Mutating a nanobody against a DRBM domain-containing protein from Rhizoctonia solani

A surface rich in lysine and glutamate is awkward to bind, because water already solvates those groups well and a binder has to replace whatever hydration it strips away. This site on the DRBM domain-containing protein from Rhizoctonia solani posed that problem, with charges of both signs and a few nonpolar patches spread over helices, strands and loops.

Target sequence: MPSPYKFVDPRIKPYSAQLQECSERHKFELESKSTTKKENGYDVHEFYFIVNGIAYTQYMAISSTLKEAKNKAAGFIISSGVLEQFTG

Starting nanobody (VHH) sequence: QVQLAETGGGLVQPGGARTLSCAASESVFNSYYLGWYRQAPGKPRELVAEIFPGGGTNYGDSLKGRFTISRDNAANTVNLQMNNLAPEDTALYYCNADDMYSGDDNKYWGQGTQVTVSS

A model of the two together, with the target as the first chain:
């Protein structure tokens, strides 16, 4: 069994990249869902991850760019402890 | 320099299917989010689908059931299979690459390929 993935400061590596690497090490499925809306002429992106078929809508993130929403949602997932059930 | 080459657009009848393809260099293919956006006349560009280097996917609103994104690692292409096409799917479809290891929202775009669904 691989050793648990070690998460690092997001300034070194974005959280969404870390989450992807974690999923590859520990062999869990990582999908996502996003919604883009216009609010007063500005983009609003809503984003959440789907981990092994489980939609984590309680950890949805909202941001003005898709990348920020991805990284924010990944940060919520990482800090929530839900990944412990997949990483051993 | 990121370069993206789209193919596969054209005219299609309602209910029909079409596959779009985007070729990228190996370095882009392995370290970027790759995907498809579309823009219909008078509407903002919107995400259709994207695929991560590890194979994970992200679909835009209401598109997942009819559209499938996939990677062909041997050809360094990202493909969009579009099924049960309807007139509202008429748009210019853009291949997109975004560096997943960068904090910057620095997206690269192909020139686009037109898909037209008409009766």
């Amino acid at each position: 069994m691989p050793s648990p993935y070690k998460f690092v400061d997001p300034r070194i590596k974005p959280y969404s990249a870390q989450l992807q690497e974690c999923s590859e090490r520990h062999k869990f499925e990582l999908e996502s869902k996003s919604t883009t809306k216009k609010e007063n002429g500005y983009d609003v992106h809503e984003f959440y991850f789907i981990v092994n078929g489980i939609a984590y809508t309680q950890y949805m993130a909202i941001s003005s760019t898709l990348k920020e929403a991805k990284n924010k949602a990944a940060g919520f997932i990482i800090s929530s402890g839900v990944l412990e059930q997949f990483t051993g | 320099q990121v370069q993206l080459a789209e193919t596969g657009g054209g005219l299609v009848q309602p209910g029909g299917a079409r596959t779009l393809s985007c070729a990228a260099s190996e370095s882009v293919f392995n370290s970027y989010y790759l995907g498809w956006y579309r823009q219909a006349p008078g509407k903002p560009r919107e995400l259709v689908a994207e695929i991560f280097p590890g194979g994970g996917t992200n679909y835009g609103d209401s598109l997942k059931g009819r559209f499938t994104i996939s990677r062909d690692n041997a050809a360094n292409t990202v493909n969009l299979q579009m099924n049960n096409l309807a007139p509202e799917d008429t748009a210019l479809y853009y291949c997109n690459a975004d560096d997943m290891y960068s904090g910057d929202d620095n997206k690269y775009w192909g020139q686009g390929t037109q898909v037209t669904v008409s009766s």

Every structure and every effect on binding described here was predicted by computation, and none was measured. Residues are numbered sequentially along each chain, without an antibody numbering scheme.

In the starting model, the nanobody's CDR2 lay along the target strand carrying Ser32 and Ser34, while CDR3 gathered around target Lys67 and reached the helix carrying Ala17 and Glu21. Each variant was compared with the parent sequence, meaning the best design at that point.

1. Y33F, in CDR1, lowered computed binding. The binder's Tyr33 had hydrogen bonded to target Ser16 and rested against target Lys70, whereas the phenylalanine variant could not be placed reliably on the target. Only the hydroxyl was removed, which suggests that its hydrogen bond helped locate the ring. Tyrosine stayed.

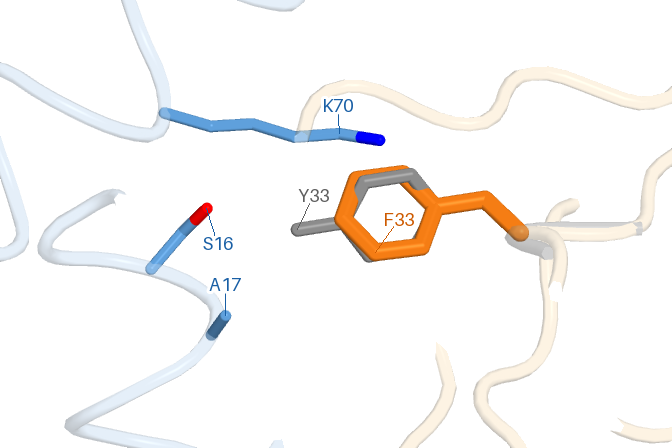
Y33F laid onto the parent's pose, with the old side chain in gray, the new one in orange, and target Ser16, Ala17 and Lys70 in blue. Here and below, any dashes link polar atoms that lie close in one sampled model; the discussion ignores those that don't recur across predictions.

2. With P53R, in CDR2, computed binding went up sharply. Proline had only grazed target Glu24, but arginine formed a salt bridge with it, and the binder's neighboring Phe52 gained packing against target Glu31. A long, positive side chain probably suited this acidic spot on the helix, although removing proline's backbone constraint may also have helped. This variant became the parent sequence.

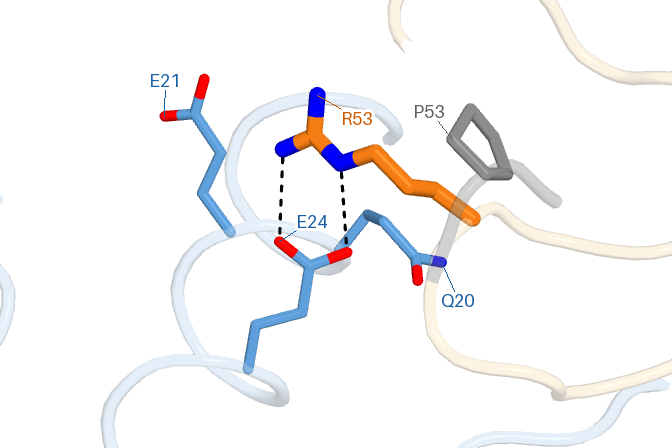
P53R beside target Gln20, Glu21 and Glu24.

3. D105E, in CDR3, sent computed binding far down. The binder's Asp105 had made only marginal contact with target Thr65 and Lys67, and with glutamate the model found no dependable arrangement of the complex. The mutation kept the charge and added one methylene, and those faint contacts do not explain so large a loss. It was discarded.

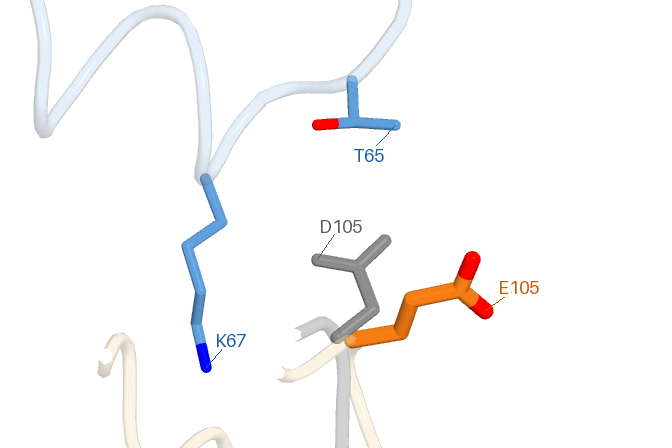
D105E superimposed on the parent's pose, with target Thr65 and Lys67.

4. N30R in CDR1 and G103L in CDR3 together raised computed binding greatly. Binder position 30 had no persistent contact with the target as either residue. Gly103 had brushed target Pro14, Lys67 and Asn71, and the leucine replacing it packed against Pro14. Covering that nonpolar ring is a plausible source of the gain, but neither mutation was tested alone. Both were carried forward, joining Arg53 in the parent sequence.

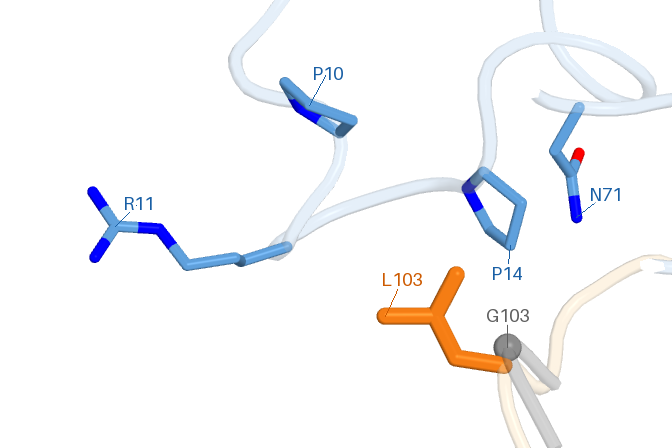
G103L with target Pro10, Arg11, Pro14 and Asn71.

5. Computed binding fell steeply with G54A in CDR2 and L103I in CDR3. Alanine pressed against target Glu24, which glycine had hardly reached, while isoleucine exchanged leucine's packing on target Pro14 for glancing contacts with Pro10, Pro14 and Lys67. The binder's Thr57 also lost a hydrogen bond to target Glu31. The added methyl may have displaced CDR2, or branching nearer the backbone may have spoiled the fit at position 103. Neither mutation was kept.

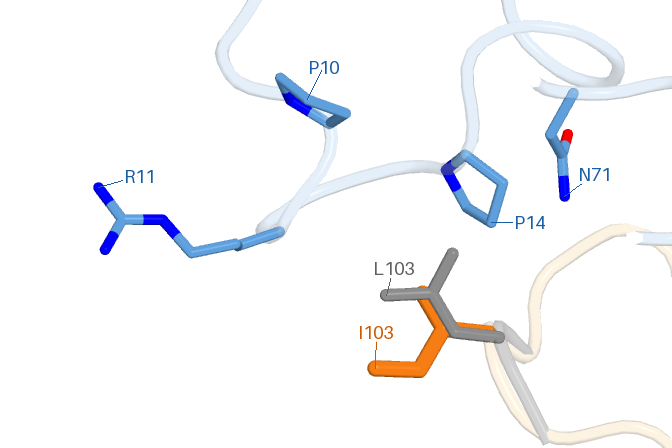
L103I with target Pro10, Arg11, Pro14 and Asn71.

6. The adjacent CDR3 mutations Y101P and S102Q brought a large drop in computed binding. The binder's Tyr101 had lain against target Lys13, Ala17 and Glu21 and hydrogen bonded to Glu21, while the backbone of Ser102 had bonded to target Lys67. The variant had no trustworthy placement. Proline removed the aromatic ring and its hydroxyl and could have bent the loop, though glutamine's share of the loss is unknown. The parent sequence was retained.

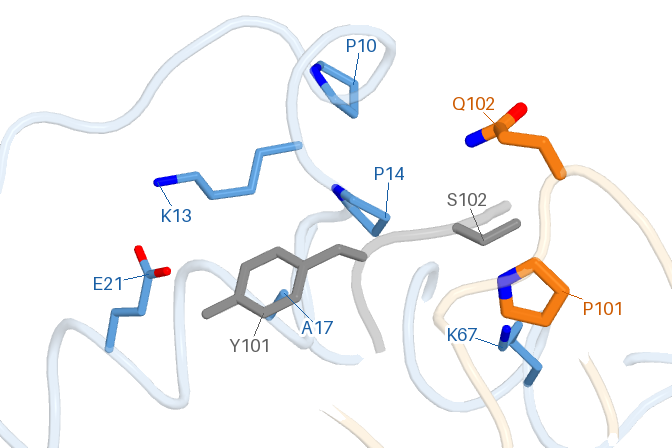
Y101P and S102Q laid onto the parent's pose, with target Pro10, Lys13, Pro14, Ala17, Glu21 and Lys67.

7. Pairing F52N in CDR2 with L103F in CDR3 cut computed binding heavily. The binder's Phe52 had nestled among target Gln20, Leu30, Glu31, Ser32 and Phe49, and Leu103 had covered target Pro14. The new complex was too uncertain for its contacts to be read. A small amide could be a poor match for the partly nonpolar patch, and a rigid ring could be awkward beside Pro14, but the two effects could not be separated. Both mutations were dropped.

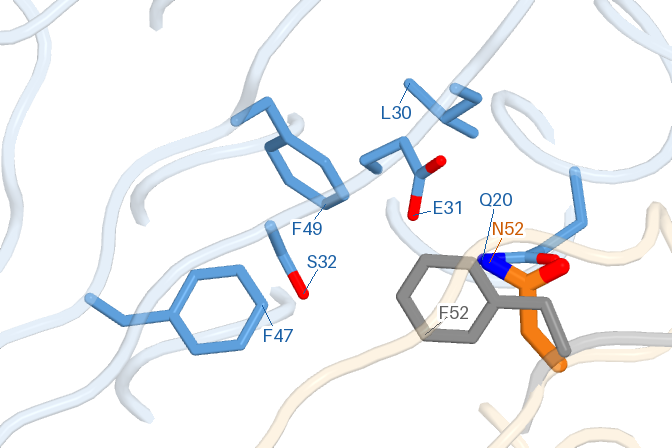
F52N overlaid on the parent's pose, among target Gln20, Leu30, Glu31, Ser32, Phe47 and Phe49.

8. S102P on its own took computed binding far below that of the parent sequence. The binder's Ser102 had used its backbone to hydrogen bond to target Lys67, and no convincing pose emerged with proline. Backbone contacts depend on loop shape, so proline's restricted angles and missing amide hydrogen may have disfavored the CDR3 conformation around that lysine. Serine remained.

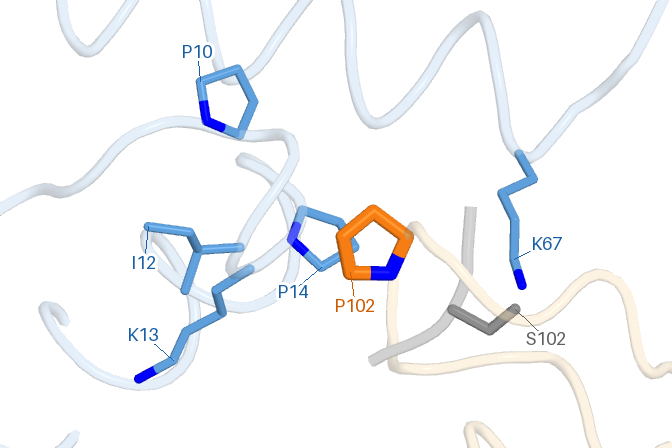
S102P laid onto the parent's pose, with target Pro10, Ile12, Lys13, Pro14 and Lys67.

9. After Y101N, in CDR3, computed binding was much lower. Asparagine only skimmed target Lys13, Pro14 and Ala17, keeping neither tyrosine's packing nor its hydrogen bond to target Glu21. An amide can form hydrogen bonds, but this one was probably too short to reach the glutamate and too small to cover the helix surface. The mutation was not adopted.

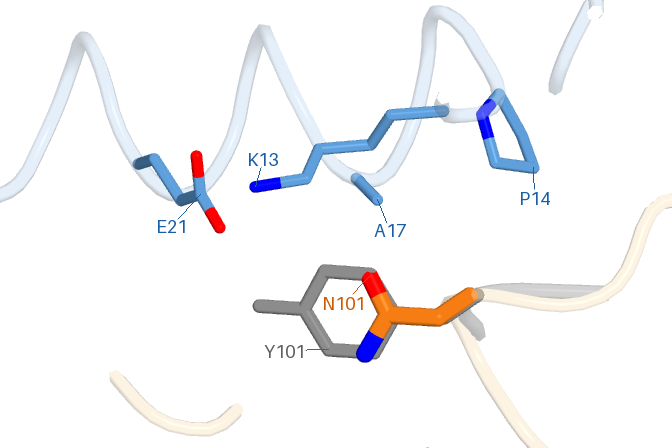
Y101N facing target Lys13, Pro14, Ala17 and Glu21.

10. R53Y, in CDR2, drove computed binding down sharply. The binder's Arg53 had paired with target Glu24, and the tyrosine variant could not be positioned with confidence. Since both proline and tyrosine did much worse than arginine here, the benefit seems to have come from a positive charge within reach of the carboxylate, which bulk alone could not replace. Arginine was kept.

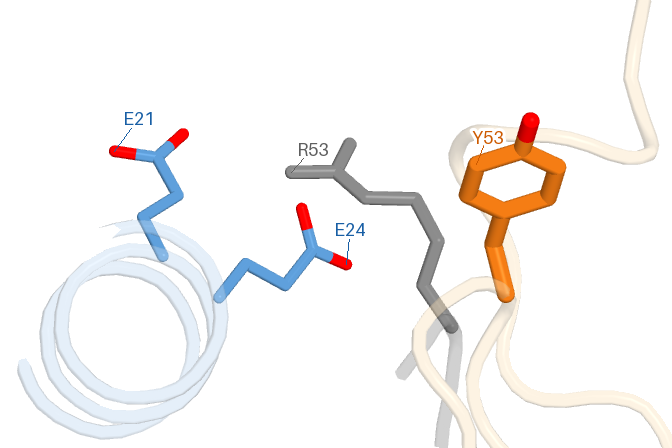
R53Y near target Glu21 and Glu24.

11. A large fall in computed binding followed Y33L, in CDR1. Tyrosine had engaged target Ser16 and Lys70, while leucine left the binding geometry unresolved. Leucine has neither a hydroxyl to offer the serine nor a flat ring to lay against the lysine's hydrocarbon chain. Taken with Y33F, this suggested that hydrophobicity was insufficient here, and the binder kept Tyr33.

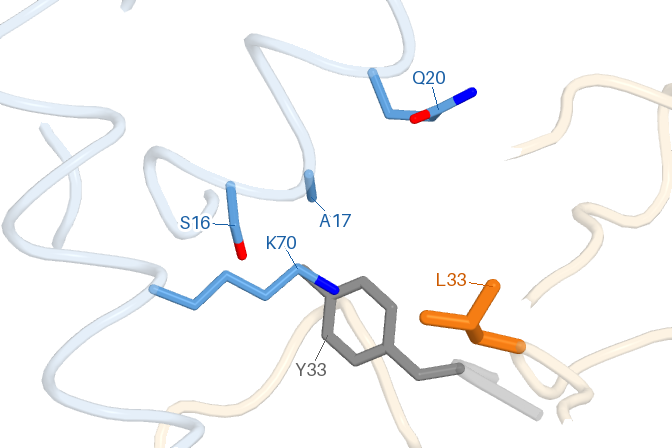
Y33L with target Ser16, Ala17, Gln20 and Lys70.

12. D98Q, in CDR3, reduced computed binding by a wide margin. The binder's Asp98 had both packed against target Lys67 and formed a salt bridge with it, and glutamine gave no reliable model of the complex. The carboxylate probably balanced the charge of a lysine otherwise held by neutral backbone groups, although glutamine's extra length could also have interfered. Aspartate stayed in place.

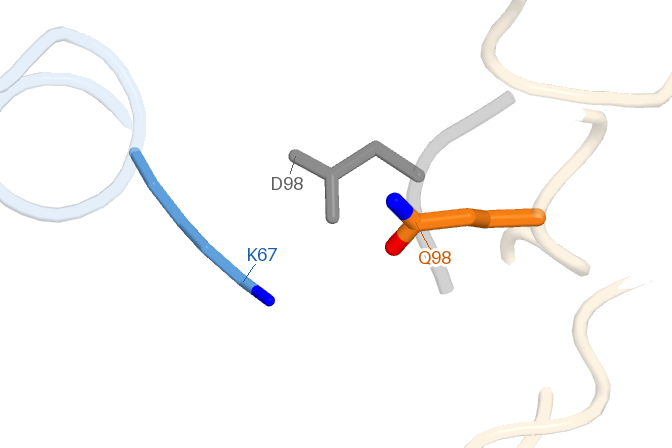
D98Q beside target Lys67.

13. With F52M, in CDR2, computed binding stayed about level. Methionine kept phenylalanine's packing against target Gln20 and Leu30 but lost that against Glu31, Ser32 and Phe49. A flexible nonpolar chain apparently covered enough of this patch, so the shorter list of contacts did not translate into weaker predicted binding. With no clear gain, the parent sequence retained Phe52.

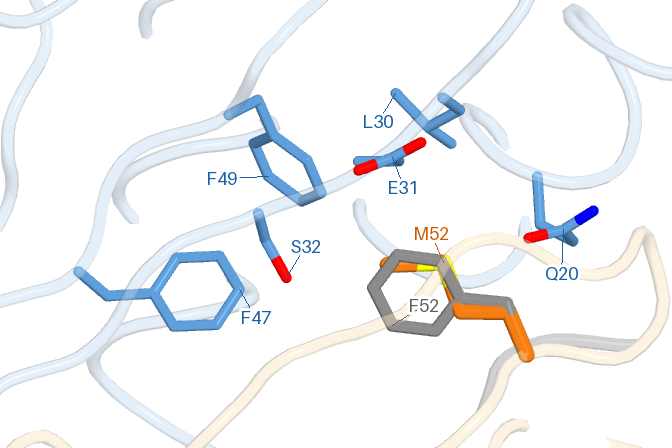
F52M among target Gln20, Leu30, Glu31, Ser32, Phe47 and Phe49.

14. G54E in CDR2, combined with L103D in CDR3, pushed computed binding far down. Where glycine had scarcely touched target Glu24, glutamate lay against it, bringing two negative charges together. Aspartate gave up leucine's packing and made only faint contact with target Pro14, Lys67 and Asn71. Charge repulsion and lost nonpolar contact are both reasonable explanations, in unknown proportions. The pair was set aside.

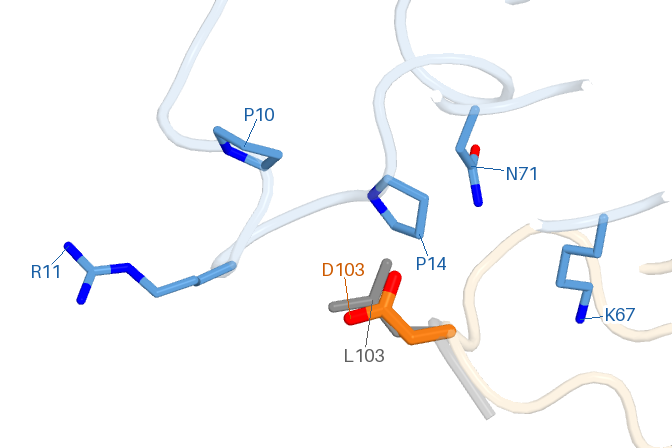
L103D with target Pro10, Arg11, Pro14, Lys67 and Asn71.

15. Computed binding went down with Y101T, in CDR3. Threonine made no lasting contact in place of tyrosine's interactions with target Lys13, Ala17 and Glu21. Elsewhere, the binder lost the hydrogen bonds from Tyr33 to target Ser16 and from the Asp99 backbone to target Lys67, along with Met100's packing on target Gln20. The binder's Tyr32 gained packing on target Ala17 and Gln20 and a backbone hydrogen bond to Gln20. That rearrangement may have cushioned the loss of the ring, but Tyr101 remained.

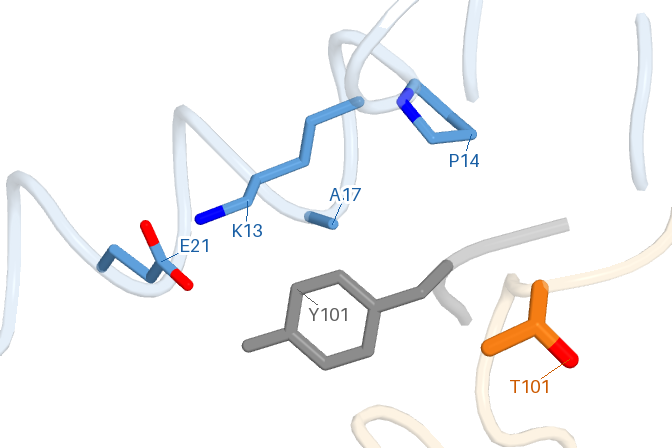
Y101T with target Lys13, Pro14, Ala17 and Glu21.

16. Y59F in CDR2 and D104G in CDR3 together lowered computed binding. Tyrosine had lightly touched target Lys33 and Ser34, and phenylalanine did the same while also grazing Ser32. Glycine preserved the backbone hydrogen bond from binder position 104 to target Lys67. The contacts therefore do not explain the decline, though a looser loop or one less negative charge near the lysine might. Neither mutation was carried forward.

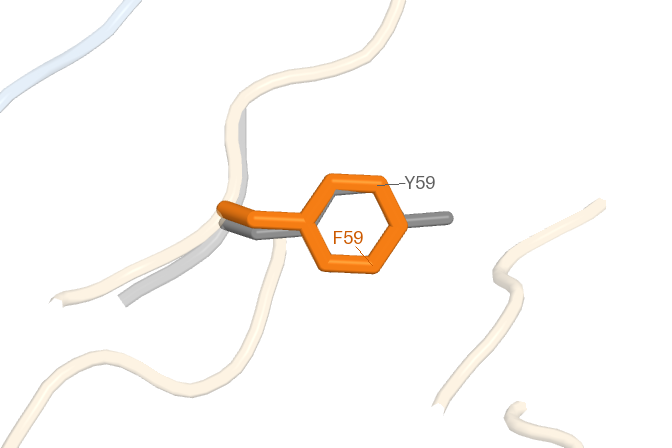
Y59F, with no target residue close enough to be drawn.

17. Y33N in CDR1 plus N58Y in CDR2 made computed binding drop steeply. The binder's Tyr33 had contacted target Ser16 and Lys70, and Asn58 had packed along target Ser32 and Lys33 while hydrogen bonding to both the backbone and side chain of Ser34. No credible pose was obtained for the variant. Asparagine may have been too short at position 33, or tyrosine too bulky against the strand, and the pairing left open which mattered more. The parent sequence was unchanged.

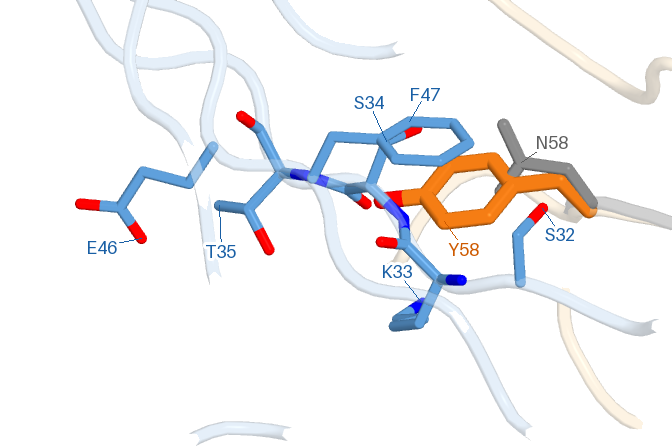
N58Y laid onto the parent's pose, with target Ser32, Lys33, Ser34, Thr35, Glu46 and Phe47.

The best design overall was variant 4, carrying N30R, P53R and G103L. Its computed binding was far above that of the starting nanobody, and its interface was predicted with moderate confidence.

Final sequence: QVQLAETGGGLVQPGGARTLSCAASESVFRSYYLGWYRQAPGKPRELVAEIFRGGGTNYGDSLKGRFTISRDNAANTVNLQMNNLAPEDTALYYCNADDMYSLDDNKYWGQGTQVTVSS

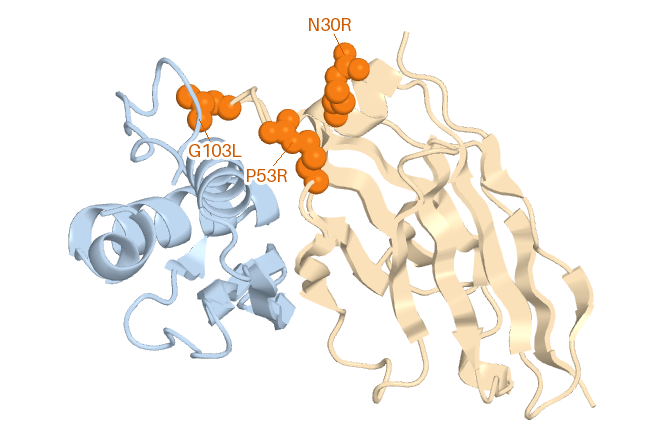
The whole final complex, with the target in pale blue, the binder in pale orange and the side chains changed by N30R, P53R and G103L as orange spheres.

For this target, the predictions favor a binder that answers each charge locally. That means a positive Arg53 opposite target Glu24, and an acidic Asp98 at target Lys67, supported by the backbones of binder residues 99, 102 and 104. The modelled salt bridges from binder Glu50 to target Lys70 and from framework Asp61 to target Lys33 fit the same pattern, though neither was varied. Binder Thr57 and Asn58 supply hydrogen bonds along the target strand, but their importance was not isolated.

The predictions also favor tyrosine at binder positions 33 and 101, where a ring packs and a hydroxyl can reach target Ser16 or Glu21, respectively. Position 52 suits a sizeable nonpolar residue, either phenylalanine or methionine, near target Leu30. Leucine at 103, against target Pro14, and glycine at 54 are the best-supported choices, with the caveat that both positions were changed only in pairs, as was position 30.

The changes to avoid, by the same predictions, are replacing either key tyrosine with a smaller residue, removing the charge at binder position 53 or 98, putting proline at 102 and, probably, placing an acid beside target Glu24. Asp105 is also best left alone, since even glutamate at that lightly engaged position was computed to be very costly.